# Mutating an antibody Fv against a Spiroplasma DUF370 protein

The target was a DUF370 domain-containing protein from Spiroplasma.

Target sequence: MGYYYQHSLGFSFHCLQRIRERIPAFTNENDWIIKEKIIKMIDNSSDRIETTKNLYIKLDNLKGNLYVVVTKHTRLIVTVTPMRPEKLLDIITRN

Starting Fv, numbered sequentially along each chain: VH: QITLKESGPTLVKPTQTLTLTCTVSGFSLTSFDVHWIRQPPGKALEWLGVIYNNGKKYYNAAFMSRLTITKDNSKNQVVLTMNNMDPVDTATYYCARNKQGSSVLEYWGQGTLVTVSS VL: DIQMTQSPSSLSASVGDRVTITCKASQDVYEFVAWYQQKPGKAPKLLIYDADTLDTGVPDRFSGSGYGTDFTFTISSLQPEDIATYFCQQYLTHPFTFGQGTKLEIK

Backbone model:
């Protein structure tokens, strides 16, 4: 379970930008360290929502109910985004 | 040599506005973030807020209605403004810069004690 | 907000002793904990960040460990110059928050 996606996850330029914008611990951090630490944080996540195309992994204890969004086909983290309850419900009901 | 120095009034009356200036040297405000922290006498440090290298600002919600942080990159100055001062705001006020590649606070000013009393 | 609870609040030890201070976060902060030393009348000095990484120039008698909610700061062999108050801090998310401090005295 913990190694699911951990060895093959890519990081888009967009997601690295969002990580720096949204996670104060990483605001000033280099790409290599961000990738290493985000992978470790994902492994410890309490909540995962899977749809046909995407995997949404919660980054616990961060403001804004923050989720890592992975495109399953490419195994690419495409963004880190806040999720409001209504958006989460919409994602769950559409799959 | 990297330095930060806080300057401004040391005595403020209740309800007045405090303005403190952090003057920096040895680094560019376009490359590093500056945080404001205070410490009431004998008490824990309290984080007040930050202005990031790109100008984005974040404030501690406990002070958000009273705080403004601004900077002038060309003057090497970061300014804290705190409205409606109260005796409980008596504290030593520090500015601090992040460590390169991190969000931890590596360089601190010497601090300035601000006393709020009638 | 994430509360950092530090213990003990004060500590007396002899030169050469091993000293241990703990810090508990109210929520998982992963490794994003720093430790600071503050001598009377001075600004805090960064010693450790990312729970276990020494800042440049910090003596190796200082160490840290932890991940998640429980963090430990250790001085392996106490020196006279280590008299200070020590603070932990989380920097995972705003507002950054500090422990209330541990006042270390030498006997």
């Amino acid at each position: 379970m913990g190694y699911y996606y951990q060895h093959s996850l890519g990081f888009s330029f967009h997601c690295l930008q969002r990580i720096r914008e949204r996670i104060p611990a990483f605001t000033n951090e280099n790409d290599w360290i961000i990738k290493e630490k985000i992978i470790k944080m994902i492994d410890n996540s309490s909540d995962r929502i899977e749809t046909t195309k995407n995997l949404y992994i919660k980054l616990d204890n961060l403001k804004g109910n923050l989720y890592v969004v992975v495109t399953k086909h490419t195994r690419l983290i495409v963004t880190v985004t806040p999720m409001r309850p209504e958006k989460l419900l919409d994602i769950i009901t559409r799959n | 040599q990297i330095t930060l120095k806080e300057s401004g009034p040391t005595l403020v009356k209740p309800t007045q506005t405090l303005t403190l200036t952090c003057t920096v040297s040895g680094f560019s405000l376009t490359s590093f973030d500056v945080h404001w922290i205070r410490q009431p006498p004998g008490k824990a440090l309290e984080w007040l807020g930050v202005i990031y290298n790109n100008g984005k600002k974040y404030y501690n919600a406990a002070f958000m209605s009273r705080l403004t942080i601004t900077k002038d990159n060309s003057k090497n100055q970061v300014v804290l403004t705190m409205n409606n001062m109260d005796p409980v705001d008596t504290a030593t006020y520090y500015c601090a810069r992040n460590k390169q590649g991190s969000s931890v606070l590596e360089y601190w000013g010497q601090g300035t004690l601000v006393t709020v009393s009638s | 907000d994430i509360q950092m609870t530090q213990s003990p609040s004060s500590l007396s030890a002899s030169v050469g002793d091993r000293v241990t201070i703990t810090c508990k976060a109210s929520q998982d902060v992963y490794e994003f904990v720093a430790w600071y030393q503050q001598k009377p009348g001075k600004a805090p000095k960064l010693l450790i960040y990312d729970a276990d990484t020494l800042d440049t120039g910090v003596p190796d008698r200082f160490s840290g460990s932890g991940y998640g909610t429980d963090f430990t700061f250790t001085i392996s062999s106490l020196q006279p110059e280590d008299i200070a108050t020590y603070f932990c801090q989380q920097y995972l998310t705003h507002p950054f928050t500090f422990g209330q401090g541990t006042k270390l005295e030498i006997k």

All structures and binding effects described here were computed, not measured.

## Mutant 1

Mutating light-chain glutamine 27 to asparagine and threonine 93 to valine left predicted binding essentially unchanged. The shorter amide still rested against target Asn61, and valine, like threonine, only grazed target Pro24 and Leu62. The starting Fv remained the template.

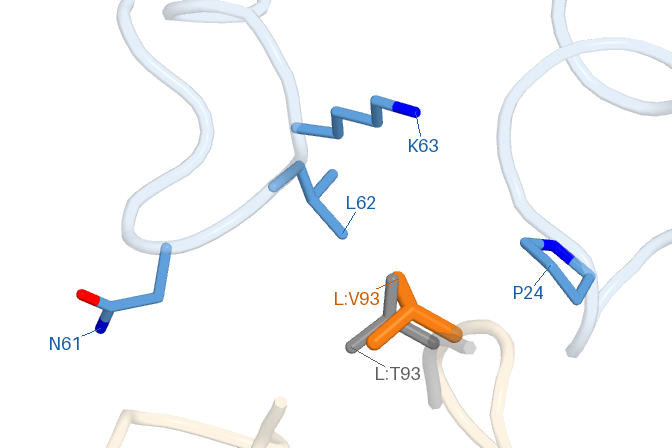
Light-chain threonine 93 to valine, with the old side chain gray, the new one orange, and target Pro24, Asn61, Leu62 and Lys63 blue. These views use one predicted model apiece and draw its polar contacts as dashes; the text counts only contacts that most of the models share.

## Mutant 2

With heavy-chain serine 102 to lysine and light-chain phenylalanine 32 to leucine, the modelled interaction got much weaker. The serine backbone had hydrogen-bonded to target Asn28, while the ring lay against target Ala25, Phe26 and Lys37. Leucine may have covered that patch poorly, but the mutant could not be placed reliably, and neither mutation was tested alone.

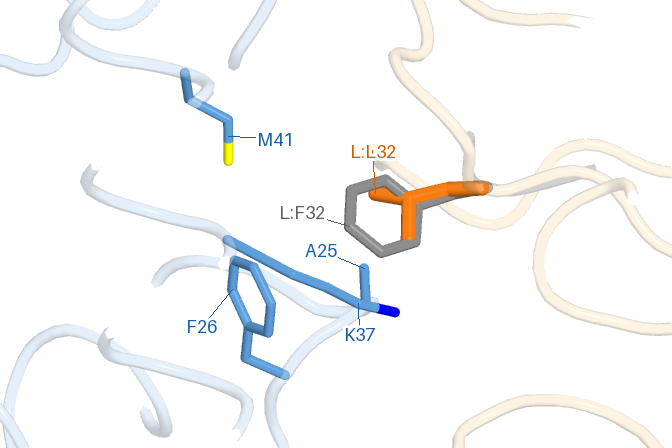
Light-chain phenylalanine 32 to leucine, overlaid on the template pose near target Ala25, Phe26 and Lys37.

## Mutant 3

Heavy-chain glycine 101 to isoleucine plus serine 103 to threonine was predicted to diminish binding sharply. The glycine had skimmed target Asn28 and Glu29, and the serine had hydrogen-bonded to the target Pro24 backbone. No dependable complex emerged; two beta-branched residues may have crowded CDR-H3.

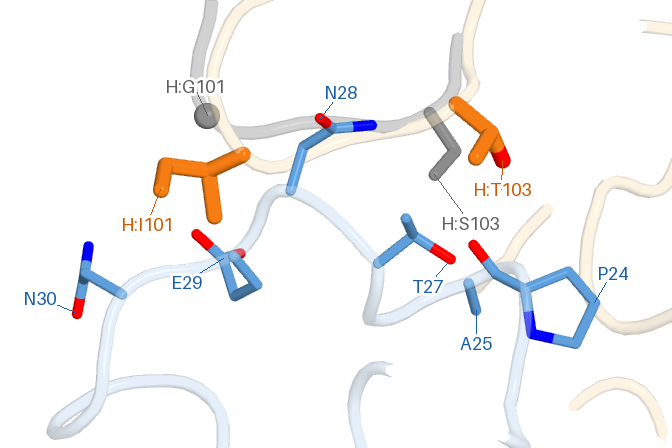
Heavy-chain glycine 101 to isoleucine and serine 103 to threonine, overlaid on the template pose near target Pro24, Asn28 and Glu29.

## Mutant 4

Changing heavy-chain aspartate 33 to proline weakened the modelled interaction. The aspartate had hydrogen-bonded to target Asn28, which a proline side chain cannot do. That loss or a distorted CDR-H1 could explain the result, although the new geometry was uncertain.

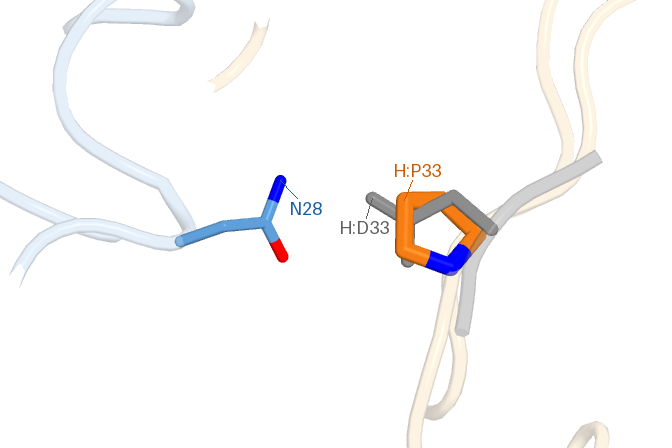
Heavy-chain aspartate 33 to proline beside target Asn28.

## Mutant 5

Predicted binding fell steeply on mutating heavy-chain tyrosine 52 to leucine. This CDR-H2 ring had leaned on target Thr27. A branched, wholly nonpolar side chain perhaps suited that polar neighbour poorly, but there was no trustworthy pose to check.

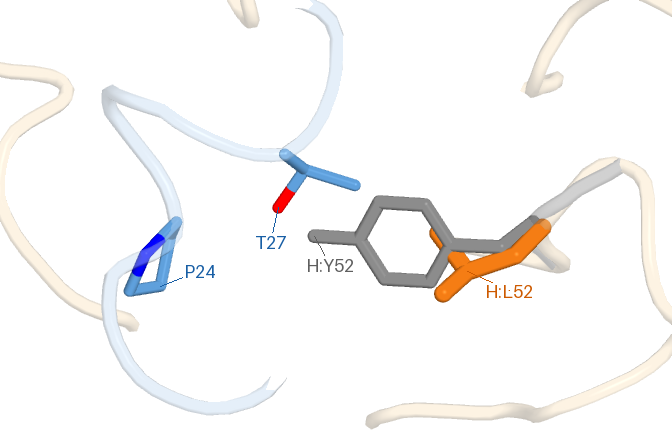
Heavy-chain tyrosine 52 to leucine, overlaid on the template pose near target Pro24 and Thr27.

## Mutant 6

Light-chain leucine 92 to arginine made the modelled interaction far weaker. This CDR-L3 leucine had nestled against target Leu62 and shared a backbone hydrogen bond with target Ala25. The mutant's placement was unresolved, but a long, charged side chain plausibly disturbed both contacts.

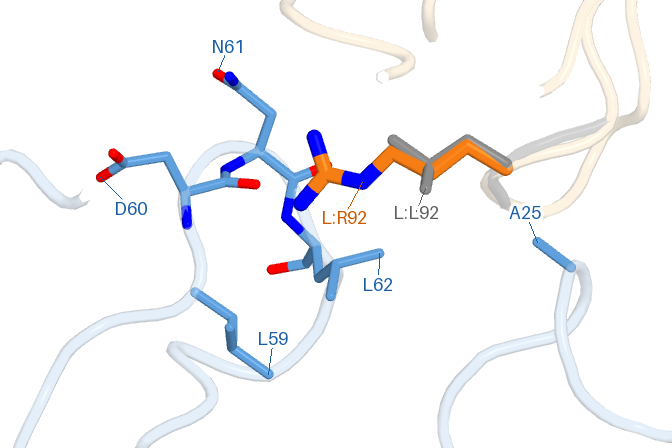
Light-chain leucine 92 to arginine, overlaid on the template pose near target Ala25 and Leu62.

## Mutant 7

Heavy-chain tyrosine 52 to glutamine was predicted to boost binding, and this mutant became the template. Glutamine only brushed target Thr27, so the ring's packing was dispensable. Heavy-chain Ser103 settled against target Ala25 as light-chain Tyr91 eased away, and heavy-chain Ser102 lost its bond to target Asn28. These contacts did not clearly explain the gain, though the contrast with leucine suggested a preference for a polar group.

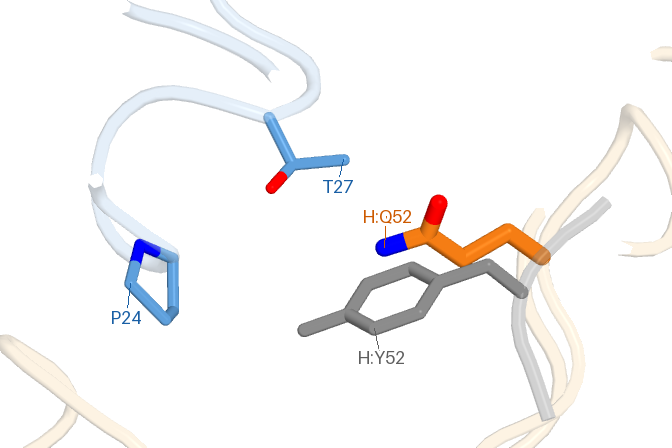
Heavy-chain tyrosine 52 to glutamine beside target Pro24 and Thr27.

## Mutant 8

The modelled interaction got much weaker with light-chain aspartate 50 to tyrosine. The mutation removed a CDR-L2 salt bridge to target Lys37, and no reliable pose was found. In this template, the ring apparently could not compensate for the lost charge pair.

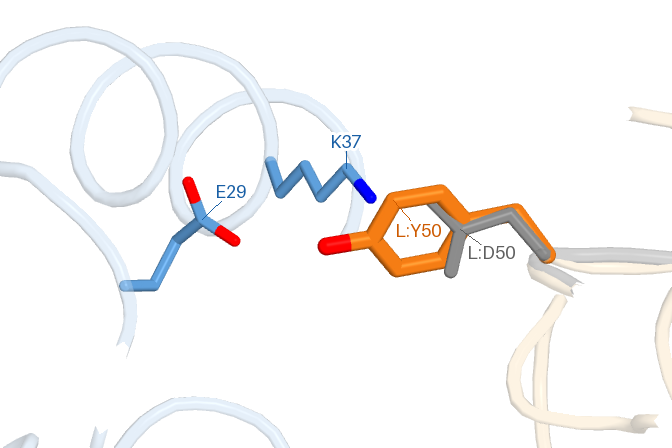
Light-chain aspartate 50 to tyrosine, overlaid on the template pose near target Glu29 and Lys37.

## Mutant 9

Together, light-chain threonine 93 to tryptophan and histidine 94 to aspartate greatly diminished predicted binding. The threonine had made only glancing contacts, whereas the histidine lay on target Pro24 and bonded through its backbone to target Lys63. Without a credible complex, both the added bulk and the acid replacing a ring remained possible causes.

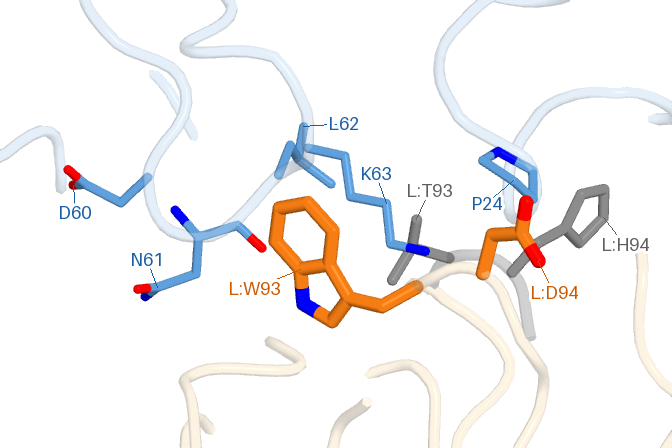
Light-chain threonine 93 to tryptophan and histidine 94 to aspartate, overlaid on the template pose near target Pro24 and Lys63.

## Mutant 10

Combining light-chain aspartate 50 to tyrosine with tyrosine 91 to tryptophan strengthened the modelled interaction, and both entered the template. Light-chain Tyr50 lay against target Lys37 in place of the salt bridge, and the tryptophan pressed on target Ala25, which its predecessor had scarcely reached. Heavy-chain Ser102 and Ser103 gained hydrogen bonds to the target backbone at Asn28 and Ala25, and light-chain Glu31 paired with target Lys40. Light-chain Phe32 and Phe96 lost their packing against target Lys37 and Pro24, respectively.

Only the tryptophan distinguished this from mutant 8, so it made the difference when light-chain Tyr50 was present, perhaps by reseating the neighbouring loops.

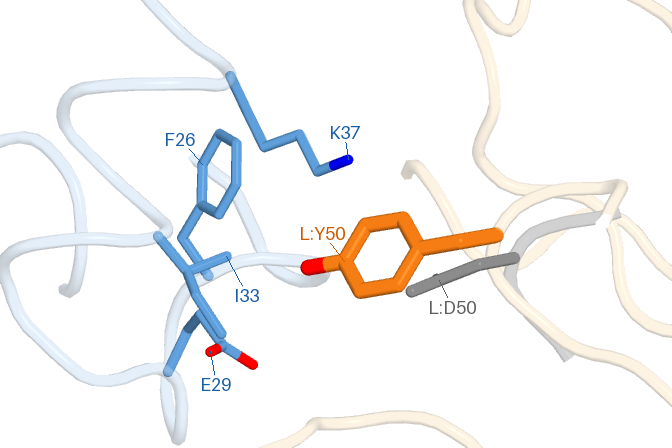
Light-chain aspartate 50 to tyrosine among target Phe26, Glu29, Ile33 and Lys37.

## Mutant 11

Heavy-chain asparagine 98 to glycine with light-chain histidine 94 to glutamate was predicted to diminish binding severely. The asparagine had hardly met target Asn28, while the histidine covered target Pro24. As in mutant 9, an acid replaced that ring and the pose became uncertain, though glycine might also have loosened CDR-H3.

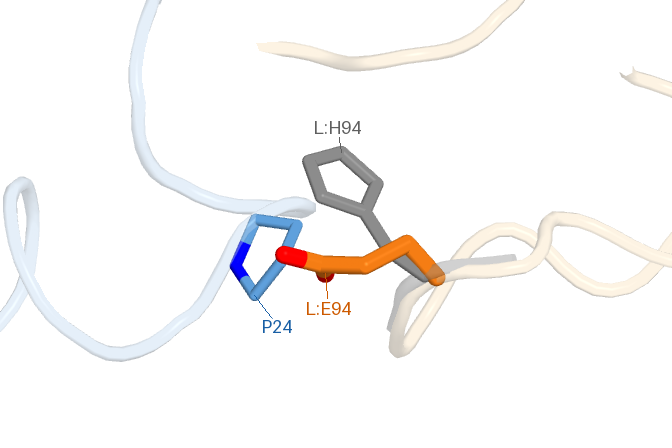
Light-chain histidine 94 to glutamate, overlaid on the template pose near target Pro24.

## Mutant 12

Mutating heavy-chain serine 102 to tyrosine gave a weaker modelled interaction. The backbone hydrogen bond with target Asn28 disappeared, and the ring merely skirted that residue and target Glu29. Heavy-chain Ser103 also lost its bond to target Ala25, suggesting that bulk displaced the loop, and light-chain Glu31 parted from target Lys40.

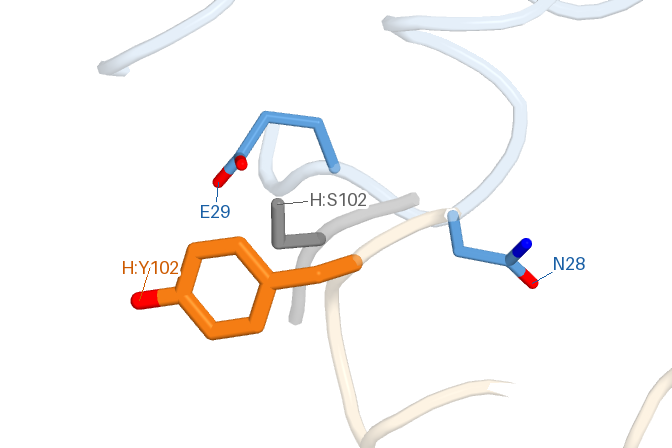
Heavy-chain serine 102 to tyrosine beside target Asn28 and Glu29.

## Mutant 13

Predicted binding declined with light-chain tyrosine 30 to valine and tyrosine 50 to aspartate. Valine contacted target Met41 and Asn61 but lacked the tyrosine's hydrogen bond to the target Asp60 backbone. Aspartate restored the salt bridge to target Lys37, yet heavy-chain Ser102 and Ser103 lost the bonds gained in mutant 10. The two mutations' effects could not be separated.

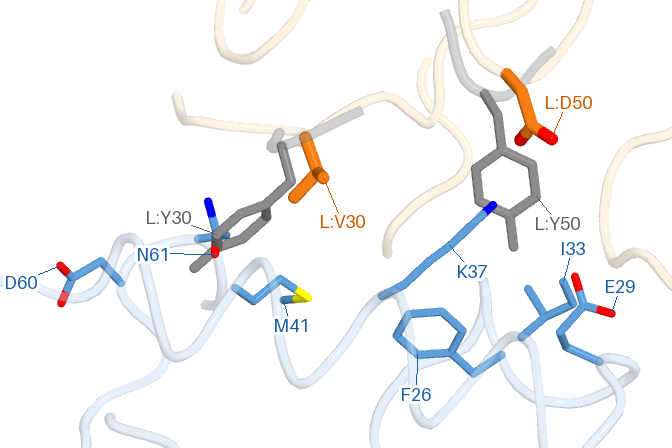
Light-chain tyrosine 30 to valine and tyrosine 50 to aspartate near target Lys37, Met41, Asp60 and Asn61.

## Mutant 14

Light-chain aspartate 28 to glutamate made little difference to predicted binding and was not kept. Where aspartate had just grazed target Asn61, glutamate bonded to it through its own backbone and lay against target Asp60. Bringing two acids together may have offset the added contacts.

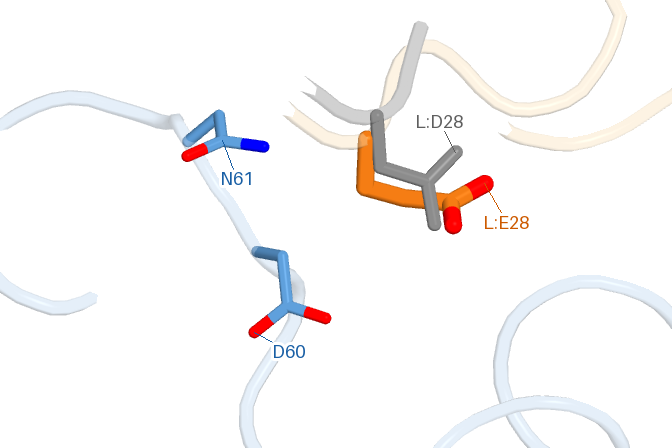
Light-chain aspartate 28 to glutamate beside target Asp60 and Asn61.

## Mutant 15

With light-chain threonine 93 to glutamine, the modelled interaction got stronger, giving a new template. Threonine had scarcely reached target Pro24; glutamine packed against it and hydrogen-bonded to the target Lys63 backbone. Its length and polar tip probably allowed both. Light-chain Gln27 also traded packing on target Asn61 for a bond to that residue's backbone, while light-chain Glu31 lost its bridge to target Lys40.

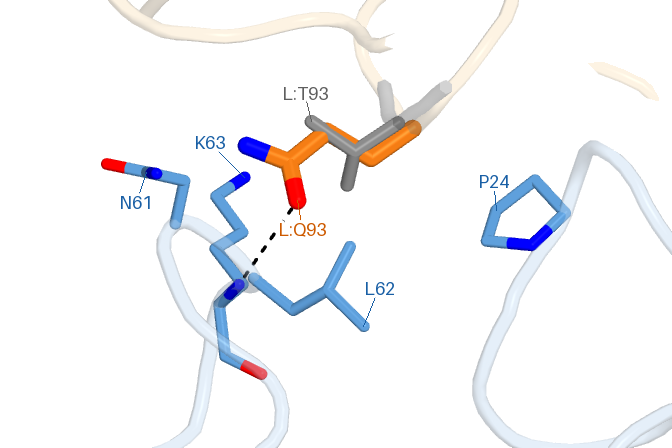
Light-chain threonine 93 to glutamine beside target Pro24 and Lys63.

## Mutant 16

Changing light-chain glutamine 93 to tyrosine was predicted to diminish binding. The ring lay against target Pro24 and Lys63, but the hydrogen bonds to Lys63 from both the glutamine and light-chain His94 were gone. Extra packing seemed a poor substitute for them.

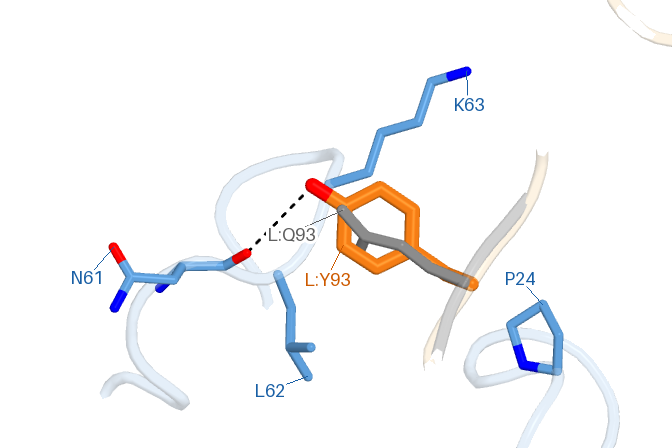
Light-chain glutamine 93 to tyrosine beside target Pro24 and Lys63.

## The final design and what the target favored

Mutant 15 was best overall, with much stronger predicted binding than the start and a confidently modelled interface. It carried heavy-chain Gln52 and light-chain Tyr50, Trp91 and Gln93.

Final sequence: VH: QITLKESGPTLVKPTQTLTLTCTVSGFSLTSFDVHWIRQPPGKALEWLGVIQNNGKKYYNAAFMSRLTITKDNSKNQVVLTMNNMDPVDTATYYCARNKQGSSVLEYWGQGTLVTVSS VL: DIQMTQSPSSLSASVGDRVTITCKASQDVYEFVAWYQQKPGKAPKLLIYYADTLDTGVPDRFSGSGYGTDFTFTISSLQPEDIATYFCQQWLQHPFTFGQGTKLEIK

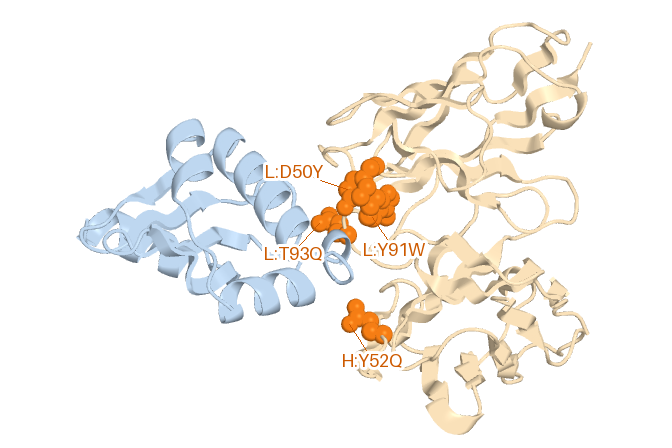
The final complex, with the target pale blue, the Fv pale orange and the mutated side chains as orange spheres.

The predictions favored close packing around target Pro24 and Ala25, supported by hydrogen bonds to the target backbone. In the light chain, that meant a large aromatic at 91, leucine at 92 against target Leu62, a long amide at 93 and histidine at 94. Light-chain rings at 30 and 32 covered target Met41 and Phe26, while target Lys37 met an acid at light-chain 31 and tyrosine at 50, the latter favored only alongside Trp91.

In the heavy chain, the models preferred polar residues: glutamine at 52, and Asp33 with the small serines at 102 and 103 around target Asn28. Heavy-chain Lys56, never varied, paired with target Glu21. The predictions argued against heavy-chain proline at 33, leucine at 52 and bulk at 102, and against light-chain arginine at 92 and aromatics at 93. Acids at light-chain 94 also looked unfavorable, though they appeared only in double mutants.